The target is a DUF3168 domain-containing protein from Hyphomicrobiales, possibly just one domain of it. Its site is a stretch of beta strands and neighboring loops, faced by an 85-residue minibinder.

Target sequence: MPLKLVVDAVEARLADGWAKCPVVGINLTGNTPKDGSPFVQVSYPVANNEQLTVGAPGQNVYRETGAFRILINWRRGKPIGPGLEWADELAALFRGREFGGIQTFAPGSPVIDDRNDEGNYFALSFAVPYQADILG

Starting binder: GEIVVDVSRRDSAERIARKIQRALRRLGYDPEIRVEPDRHGRPADFMVFFPDRNGTIVVVSVNKNRKGFTQTFSDGSTLIVEQHN

The predicted pose of the binder on its target:
């Protein structure tokens, strides 16, 4: 599980920098649009923590490294081009940035995730690598 | 440098991710694999996650819809995943 500061930083940056569709937060999947309009989700599949310094207990720097995943739920039957433009914009929002106490690196290229199980959506997703340092 | 991983049309996303992991390990990287399920709890998205030689974190994503691709790391290495018929 990621540090709370990581989740807070990512959600705040999305809230400040993304207005083209709703962002559905962690554990809020029940709040997806009912009219089939697009929305974005975030997940945190990777979070590792390690000690960077060797010192007295409570006086060491620890680094969380991981990735969060941006999932763009796009309406089936619509052209994919505008969805790819959204993926490019969201990737740029997070590419090589420092914000909220975290550093992000280069996102991977978007991947199509056929979520045919929903009927109304398919998904474009990409992962953003990050690190965050804490005193522990 | 180039890191070539040969995959077949029949390889699952999981198998492709493991092939990538093995290739990266042979070159001294320390990759991990993580899986995110689809909405039905089935394995869907595989991520190969590792620091490159510059210490920059890299994620390589694999799923059923991404079986041939190229990805360059910040340390100048290029992963080439080639699908054969």
């Amino acid at each position: 599980m990621p540090l709370k500061l990581v989740v807070d930083a990512v959600e705040a940056r999305l809230a400040d920098g993304w207005a083209k569709c709703p962002v559905v937060g962690i554990n809020l999947t029940g709040n997806t649009p009912k009219d089939g309009s697009p929305f974005v989700q975030v997940s945190y599949p990777v979070a590792n923590n390690e000690q960077l310094t060797v010192g007295a207990p409570g006086q060491n720097v620890y680094r969380e490294t991981g990735a969060f995943r941006i999932l763009i739920n796009w309406r089936r039957g619509k052209p994919i081009g505008p969805g790819l433009e959204w993926a490019d914009e969201l990737a740029a929002l997070f590419r090589g940035r420092e914000f909220g106490g975290i550093q992000t690196f280069a996102p991977g290229s978007p991947v199509i995730d056929d979520r045919n199980d929903e009927g109304n959506y398919f998904a474009l997703s990409f992962a953003v690598p990050y690190q965050a340092d804490i005193l522990g | 440098g180039e890191i070539v991983v040969d995959v077949s049309r029949r390889d699952s996303a999981e198998r492709i991710a493991r092939k990538i992991q093995r290739a990266l390990r042979r070159l001294g990287y320390d990759p991990e694999i993580r899986v995110e399920p689809d909405r039905h709890g089935r394995p869907a998205d595989f991520m190969v996650f590792f620091p490159d030689r510059n210490g920059t974190i890299v994620v390589v994503s694999v799923n059923k819809n991404r079986k041939g691709f190229t990805q360059t790391f910040s340390d100048g290495s290029t992963l080439i995943v080639e699908q054969h018929n």

All structures and binding outcomes here come from computational prediction, and none was measured. Each mutant alters the binder and is compared with the working design, the best so far, beginning with the starting binder.

If the working design acquires Asp45Asn and Phe49Gln, which way does binding move?

Result: Downward, the prediction says. Both positions lie in strand 3, where Asp45 forms a salt bridge with target Arg69 and Phe49 rests on target Val46, Thr65 and Gly66. The mutant cannot be placed reliably on the target. Losing a charge and an aromatic ring could each hurt, but their effects cannot be separated.

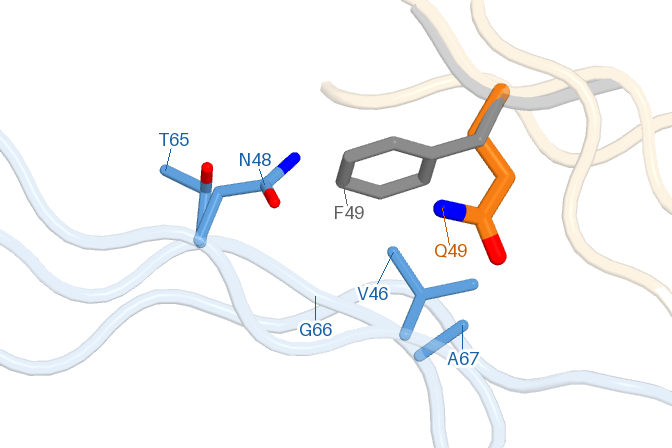
Phe49Gln overlaid on the earlier pose, with the old side chain gray, the new one orange, and target residues including Val46, Thr65 and Gly66 blue. Throughout, dashed lines are the polar contacts of just the one model drawn; the text goes by what most predictions agree on, which may be fewer bonds.

How does the Ile57Pro mutant stack up against the working design?

Result: Far ahead in predicted binding, and Pro57 is carried forward. This strand 4 position keeps its contacts with target Phe105 and Pro129 but leaves Thr65, while binder Phe49 and Val59 both reach target Ala67. The compact proline may let the neighboring surfaces settle closer.

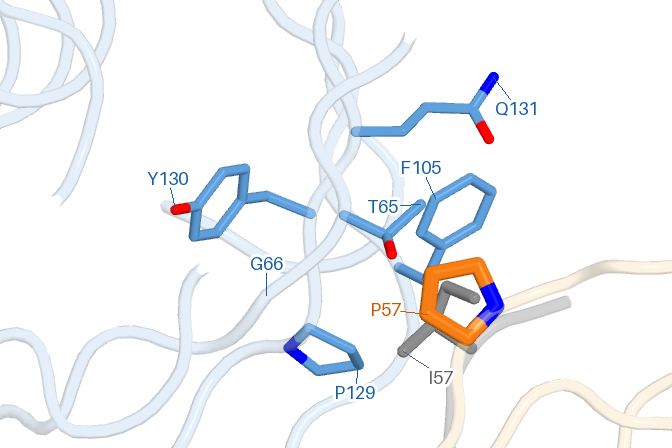
Ile57Pro beside target Thr65, Phe105 and Pro129.

How would you describe the impact of Val59Phe?

Result: Strongly negative for modelled binding. In strand 4, Val59 fits against target Ala67, Ala127 and Pro129. Phenylalanine leaves Pro129 and extends to target Pro45, Val46 and Arg69, while binder Phe49 loses target Ala67. Despite some new contacts, the ring is probably too bulky here.

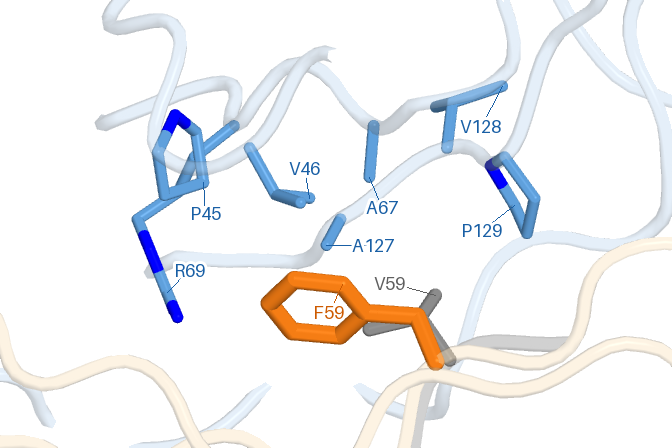
Val59Phe among target Pro45, Ala67, Arg69, Ala127 and Pro129.

How does the binder fare with Arg66Gln?

Result: It is predicted to match the working design, so Arg66 stays. This loop arginine only grazes target Ser109 and Val111, and glutamine brushes the same stretch, suggesting there is little to lose.

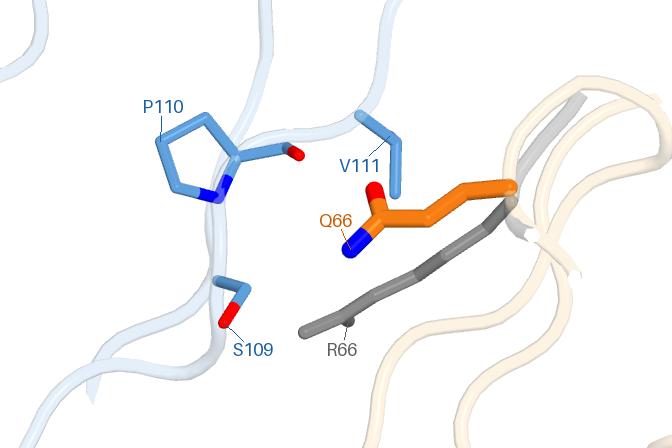
Arg66Gln near target Ser109, Pro110 and Val111.

Suppose the working design takes on Pro37Ala and Arg66Asp: where does binding go?

Result: Probably nowhere, as the prediction stays flat. Neither proline nor alanine at strand 2 position 37 has a lasting contact with the target. Asp66 skims target Pro110, Val111 and Ile112, and binder Asn65 loses its hydrogen bond to the Ile112 backbone at no evident net cost.

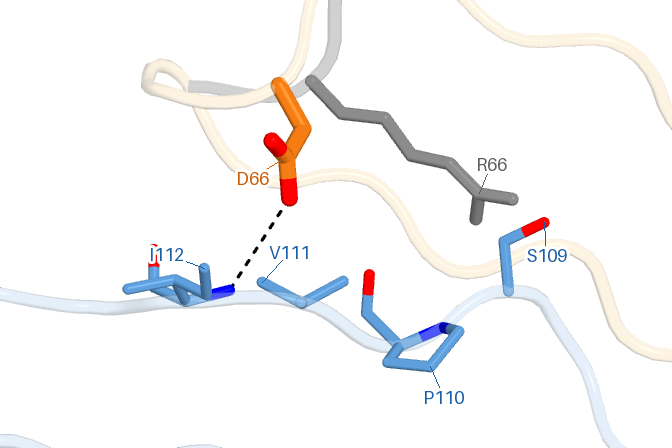
Arg66Asp alongside target Ser109 through Ile112.

Where does a mutant with Arg42Ile and Val58Ile stand against the working design?

Result: Roughly level in computed binding. Loop residue 42 trades a salt bridge with target Asp117 for faint contact with target Arg69 and Leu71. In strand 4, either side chain at 58 hardly reaches target Pro129. The salt bridge appears dispensable, at least in this pairing.

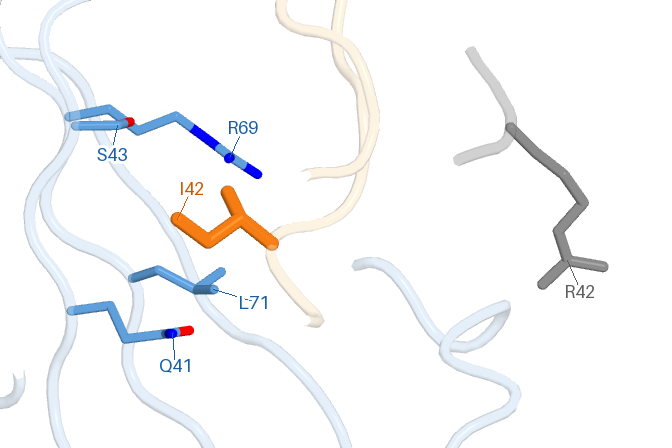
Arg42Ile near target Arg69 and Leu71, with the old binder overlaid on the new pose.

What impact does Asp38Glu have on binding?

Result: A negligible one, by prediction. The loop aspartate is only marginally in touch with target Asp113, and glutamate finds no steady partner. Hydrogen bonds appear elsewhere, including one from binder Arg34 to target Asn48, without bringing an advantage.

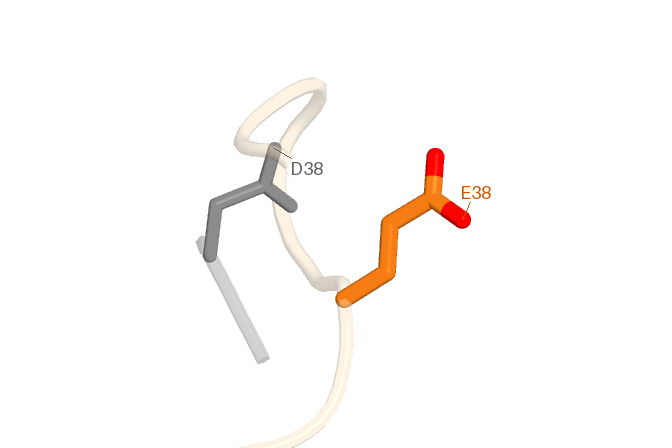
Asp38Glu with the old binder overlaid on the new pose and no target residue near enough to draw.

How does the binder perform with Glu32Met and Ser61Leu?

Result: It is expected to outperform the working design, and both mutations are kept. In strand 2, Met32 lies against target Asn48, to which glutamate made a hydrogen bond. In strand 4, Ser61 scarcely reaches target Val111 and Ala127, whereas leucine presses against both, plus Arg69 and Phe126. Filling that space with a nonpolar side chain is a plausible explanation, though neither mutation is tested alone.

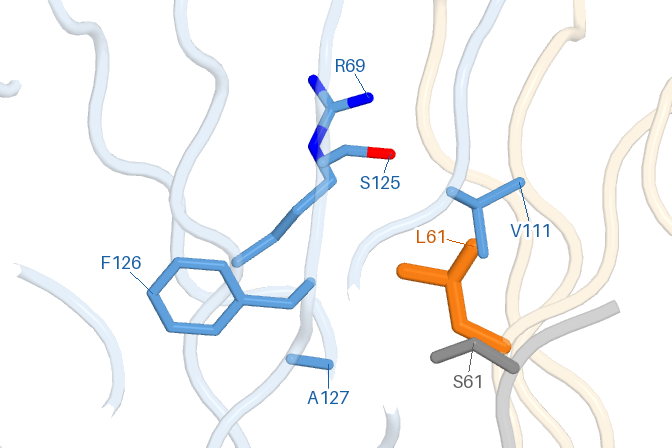
Ser61Leu among target Arg69, Val111, Phe126 and Ala127.

If Arg66Ala is introduced, in which direction does binding shift?

Result: In neither, according to the model. Binder Arg66 now leans on target Val111, and alanine retains only a trace of that contact. The long side chain seems to contribute little even when it touches the target.

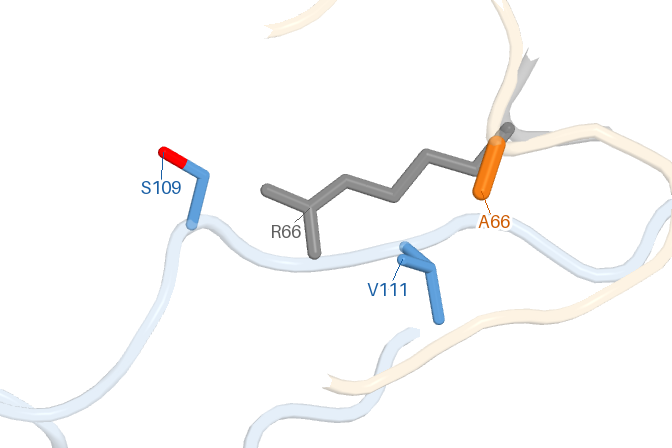
Arg66Ala near target Ser109 and Val111.

How does the Glu36Ser mutant compare with the working design?

Result: It falls behind in predicted binding. From strand 2, Glu36 makes a hydrogen bond to target Ser43 and a salt bridge with target Arg69. Serine still touches target Pro45 and hydrogen-bonds to Arg69, but the Ser43 bond and the charge pairing are gone. Glutamate's reach and charge probably both help.

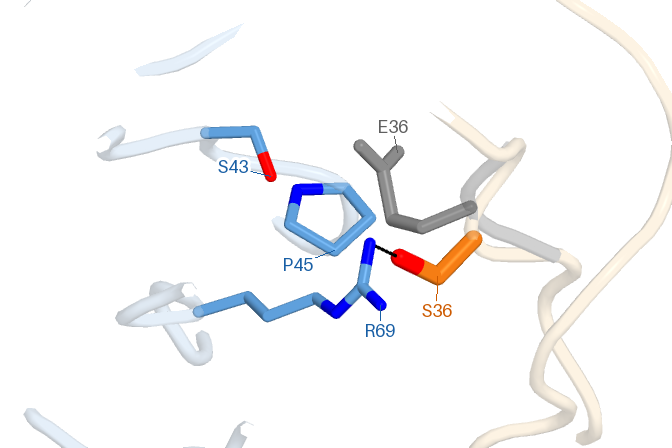
Glu36Ser beside target Ser43, Pro45 and Arg69.

What is the effect of Val59Asp?

Result: Sharply negative in the prediction. Aspartate stays against target Ala67 and Ala127 but loses Pro129, and binder links to target Arg115 and Ser125 also disappear. A charged group probably pays heavily for shedding water in this nonpolar patch.

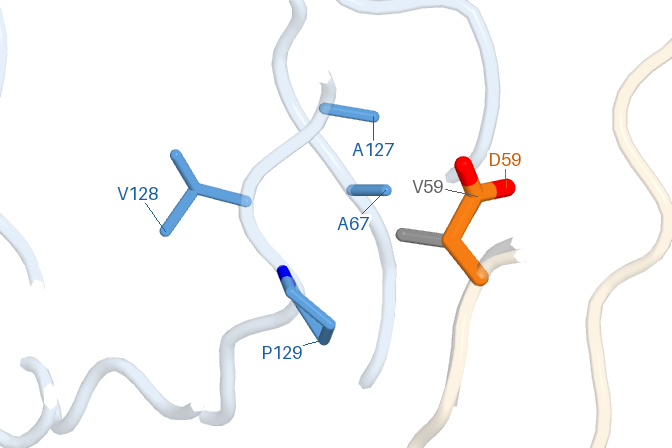
Val59Asp facing target Ala67, Ala127 and Pro129.

How well does the binder do with Arg66Ser?

Result: Its modelled binding is about the same as the working design's. Serine makes only glancing contact with target Val111, where arginine rested. As with alanine, the loop appears to tolerate a short side chain.

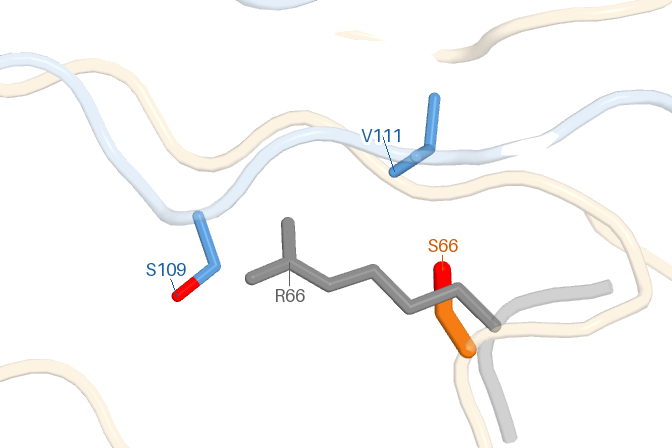
Arg66Ser near target Ser109 and Val111.

Should the working design acquire Phe49Tyr, which way would binding go?

Result: Steeply downward, by prediction. Tyrosine keeps target Val46, Gly66 and Ala67 and adds a hydrogen bond to the Gly66 backbone, but loses Thr65. Binder Met32 and Arg34 also come away from target Asn48 and Pro45, respectively. Accommodating the hydroxyl may disturb the fit by more than the new bond repays.

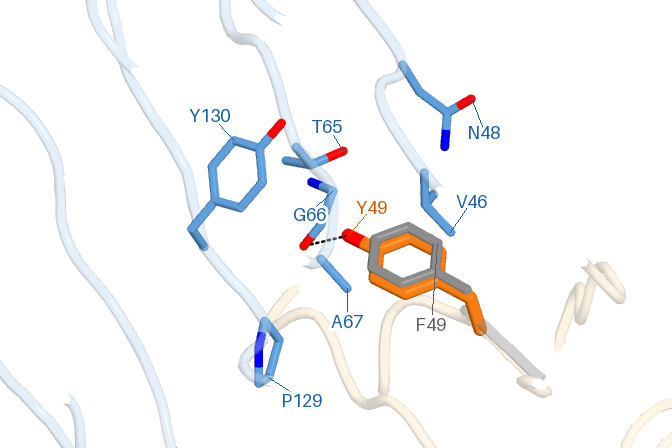
Phe49Tyr among target Val46, Thr65, Gly66 and Ala67.

How does the His40Leu mutant measure up to the working design?

Result: About even in computed binding. Histidine at this loop position lies against target Glu118, and leucine against the adjacent Asp117. Exchanging one contact on this acidic loop for another seems to matter little.

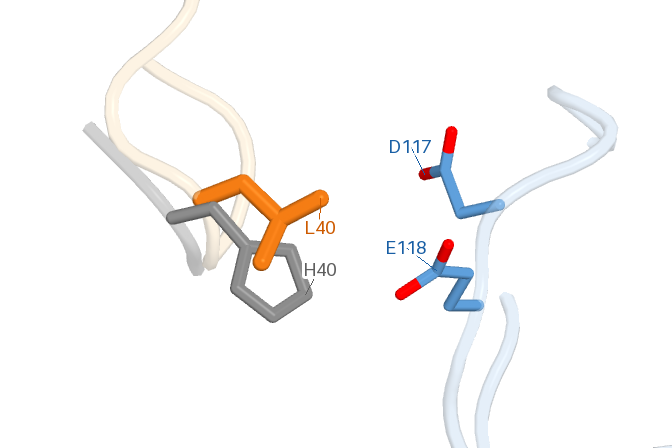
His40Leu beside target Asp117 and Glu118.

How would you characterize the effect of Arg66Gly?

Result: Negative for predicted binding. Glycine loses touch with target Val111, and binder Arg34 and Leu61 lose target Pro45 and Ala127, respectively. Since alanine and serine are tolerated, added backbone flexibility is a likelier cause than the missing arginine.

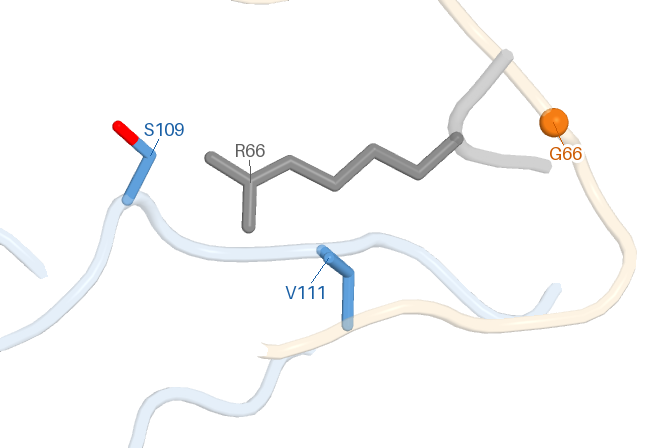
Arg66Gly near target Ser109 and Val111.

How does the binder come out with Met47Phe?

Result: It is predicted to outdo the working design, and Phe47 is carried forward. Methionine in strand 3 contacts target Pro45 and Ala127, and phenylalanine keeps both while adding Arg69. A broad, rigid ring probably covers this surface better, enough to outweigh the loss of links from binder Asp38 and Pro43 to target Arg115.

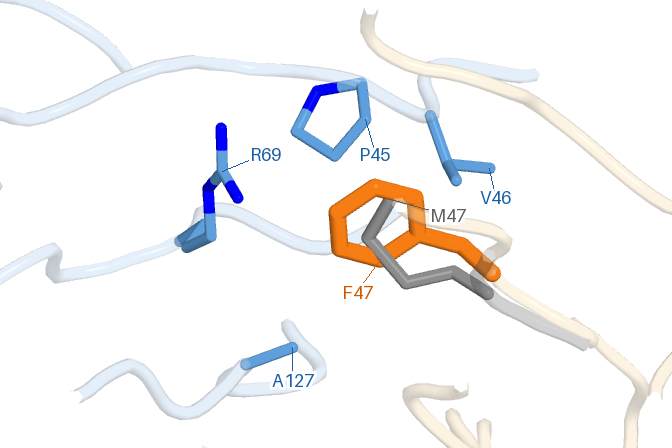
Met47Phe facing target Pro45, Arg69 and Ala127.

If Pro57Leu and Asn63Tyr are made together, where does binding head?

Result: A long way down in the model. Leu57 keeps target Phe105 but exchanges Pro129 for Thr65. In the loop, Tyr63 preserves asparagine's hydrogen bond to the target Ile112 backbone and spreads over Val111 to Asp113. The earlier gain from proline makes its removal a suspect, but tyrosine may also be responsible.

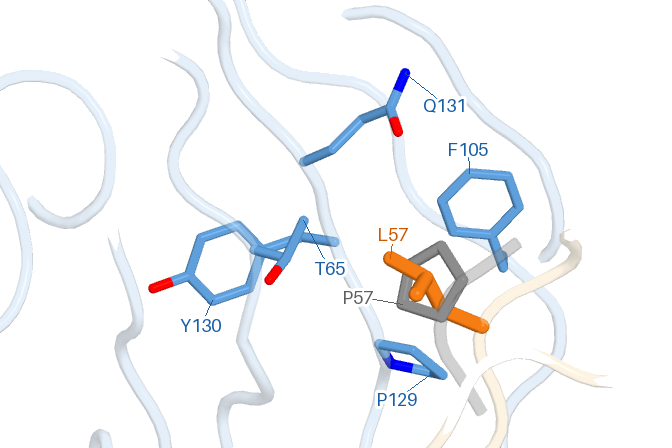
Pro57Leu beside target Thr65, Phe105 and Pro129.

Where does the Phe47Val mutant place against the working design?

Result: Behind it in expected binding. Valine retains target Pro45 but no longer reaches Arg69 or Ala127. Together with the methionine comparison, this suggests that the position needs a side chain large enough to span the patch.

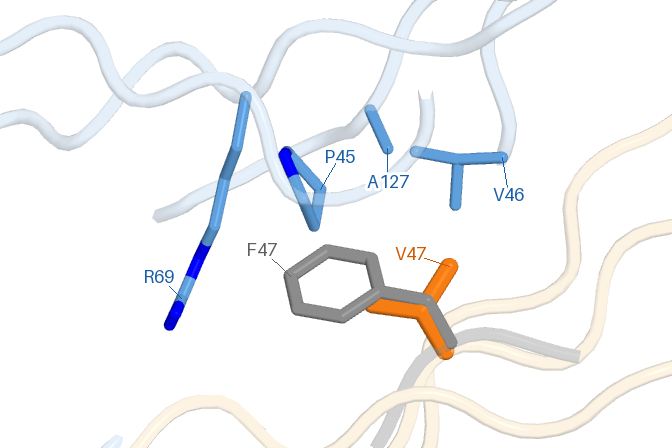
Phe47Val facing target Pro45, Arg69 and Ala127.

The best design overall carries Glu32Met, Met47Phe, Ile57Pro and Ser61Leu. It is predicted to bind far better than the starting binder, and its interface is modelled with confidence.

Final binder: GEIVVDVSRRDSAERIARKIQRALRRLGYDPMIRVEPDRHGRPADFFVFFPDRNGTPVVVLVNKNRKGFTQTFSDGSTLIVEQHN

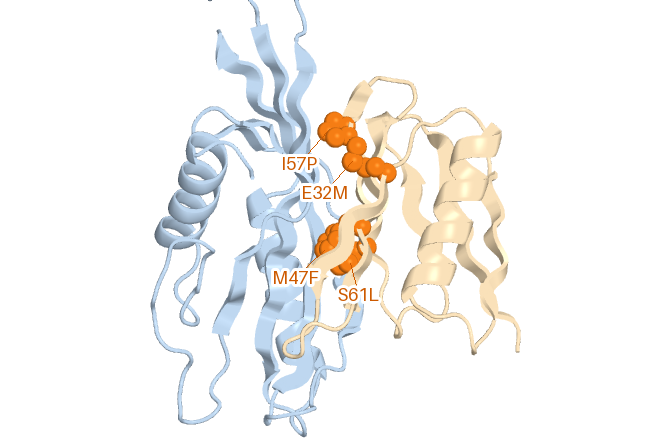
The final complex, with the target pale blue, the binder pale orange and the side chains that differ from the start as orange spheres.

What does this target want from a binder?

The predictions favor a closely fitted nonpolar center on binder strands 3 and 4. That means phenylalanine at 47 over target Pro45, Arg69 and Ala127, and phenylalanine at 49 over target Val46 and Thr65 to Ala67. It also means proline at 57 against target Phe105 and Pro129, and a small hydrophobic residue, valine, at 59. Binder Leu61 near target Val111 and binder Met32 on target Asn48 are favored as a pair.

Beside this center, the predictions favor acidic partners for target Arg69: binder Glu36 and, less certainly, Asp45. Binder loop positions 38, 40, 42 and 66 accept most of the substitutions tried. The computed outcomes argue against bulk or negative charge at binder position 59, a hydroxyl on the ring at 49, short side chains at 36 or 47, and glycine at 66.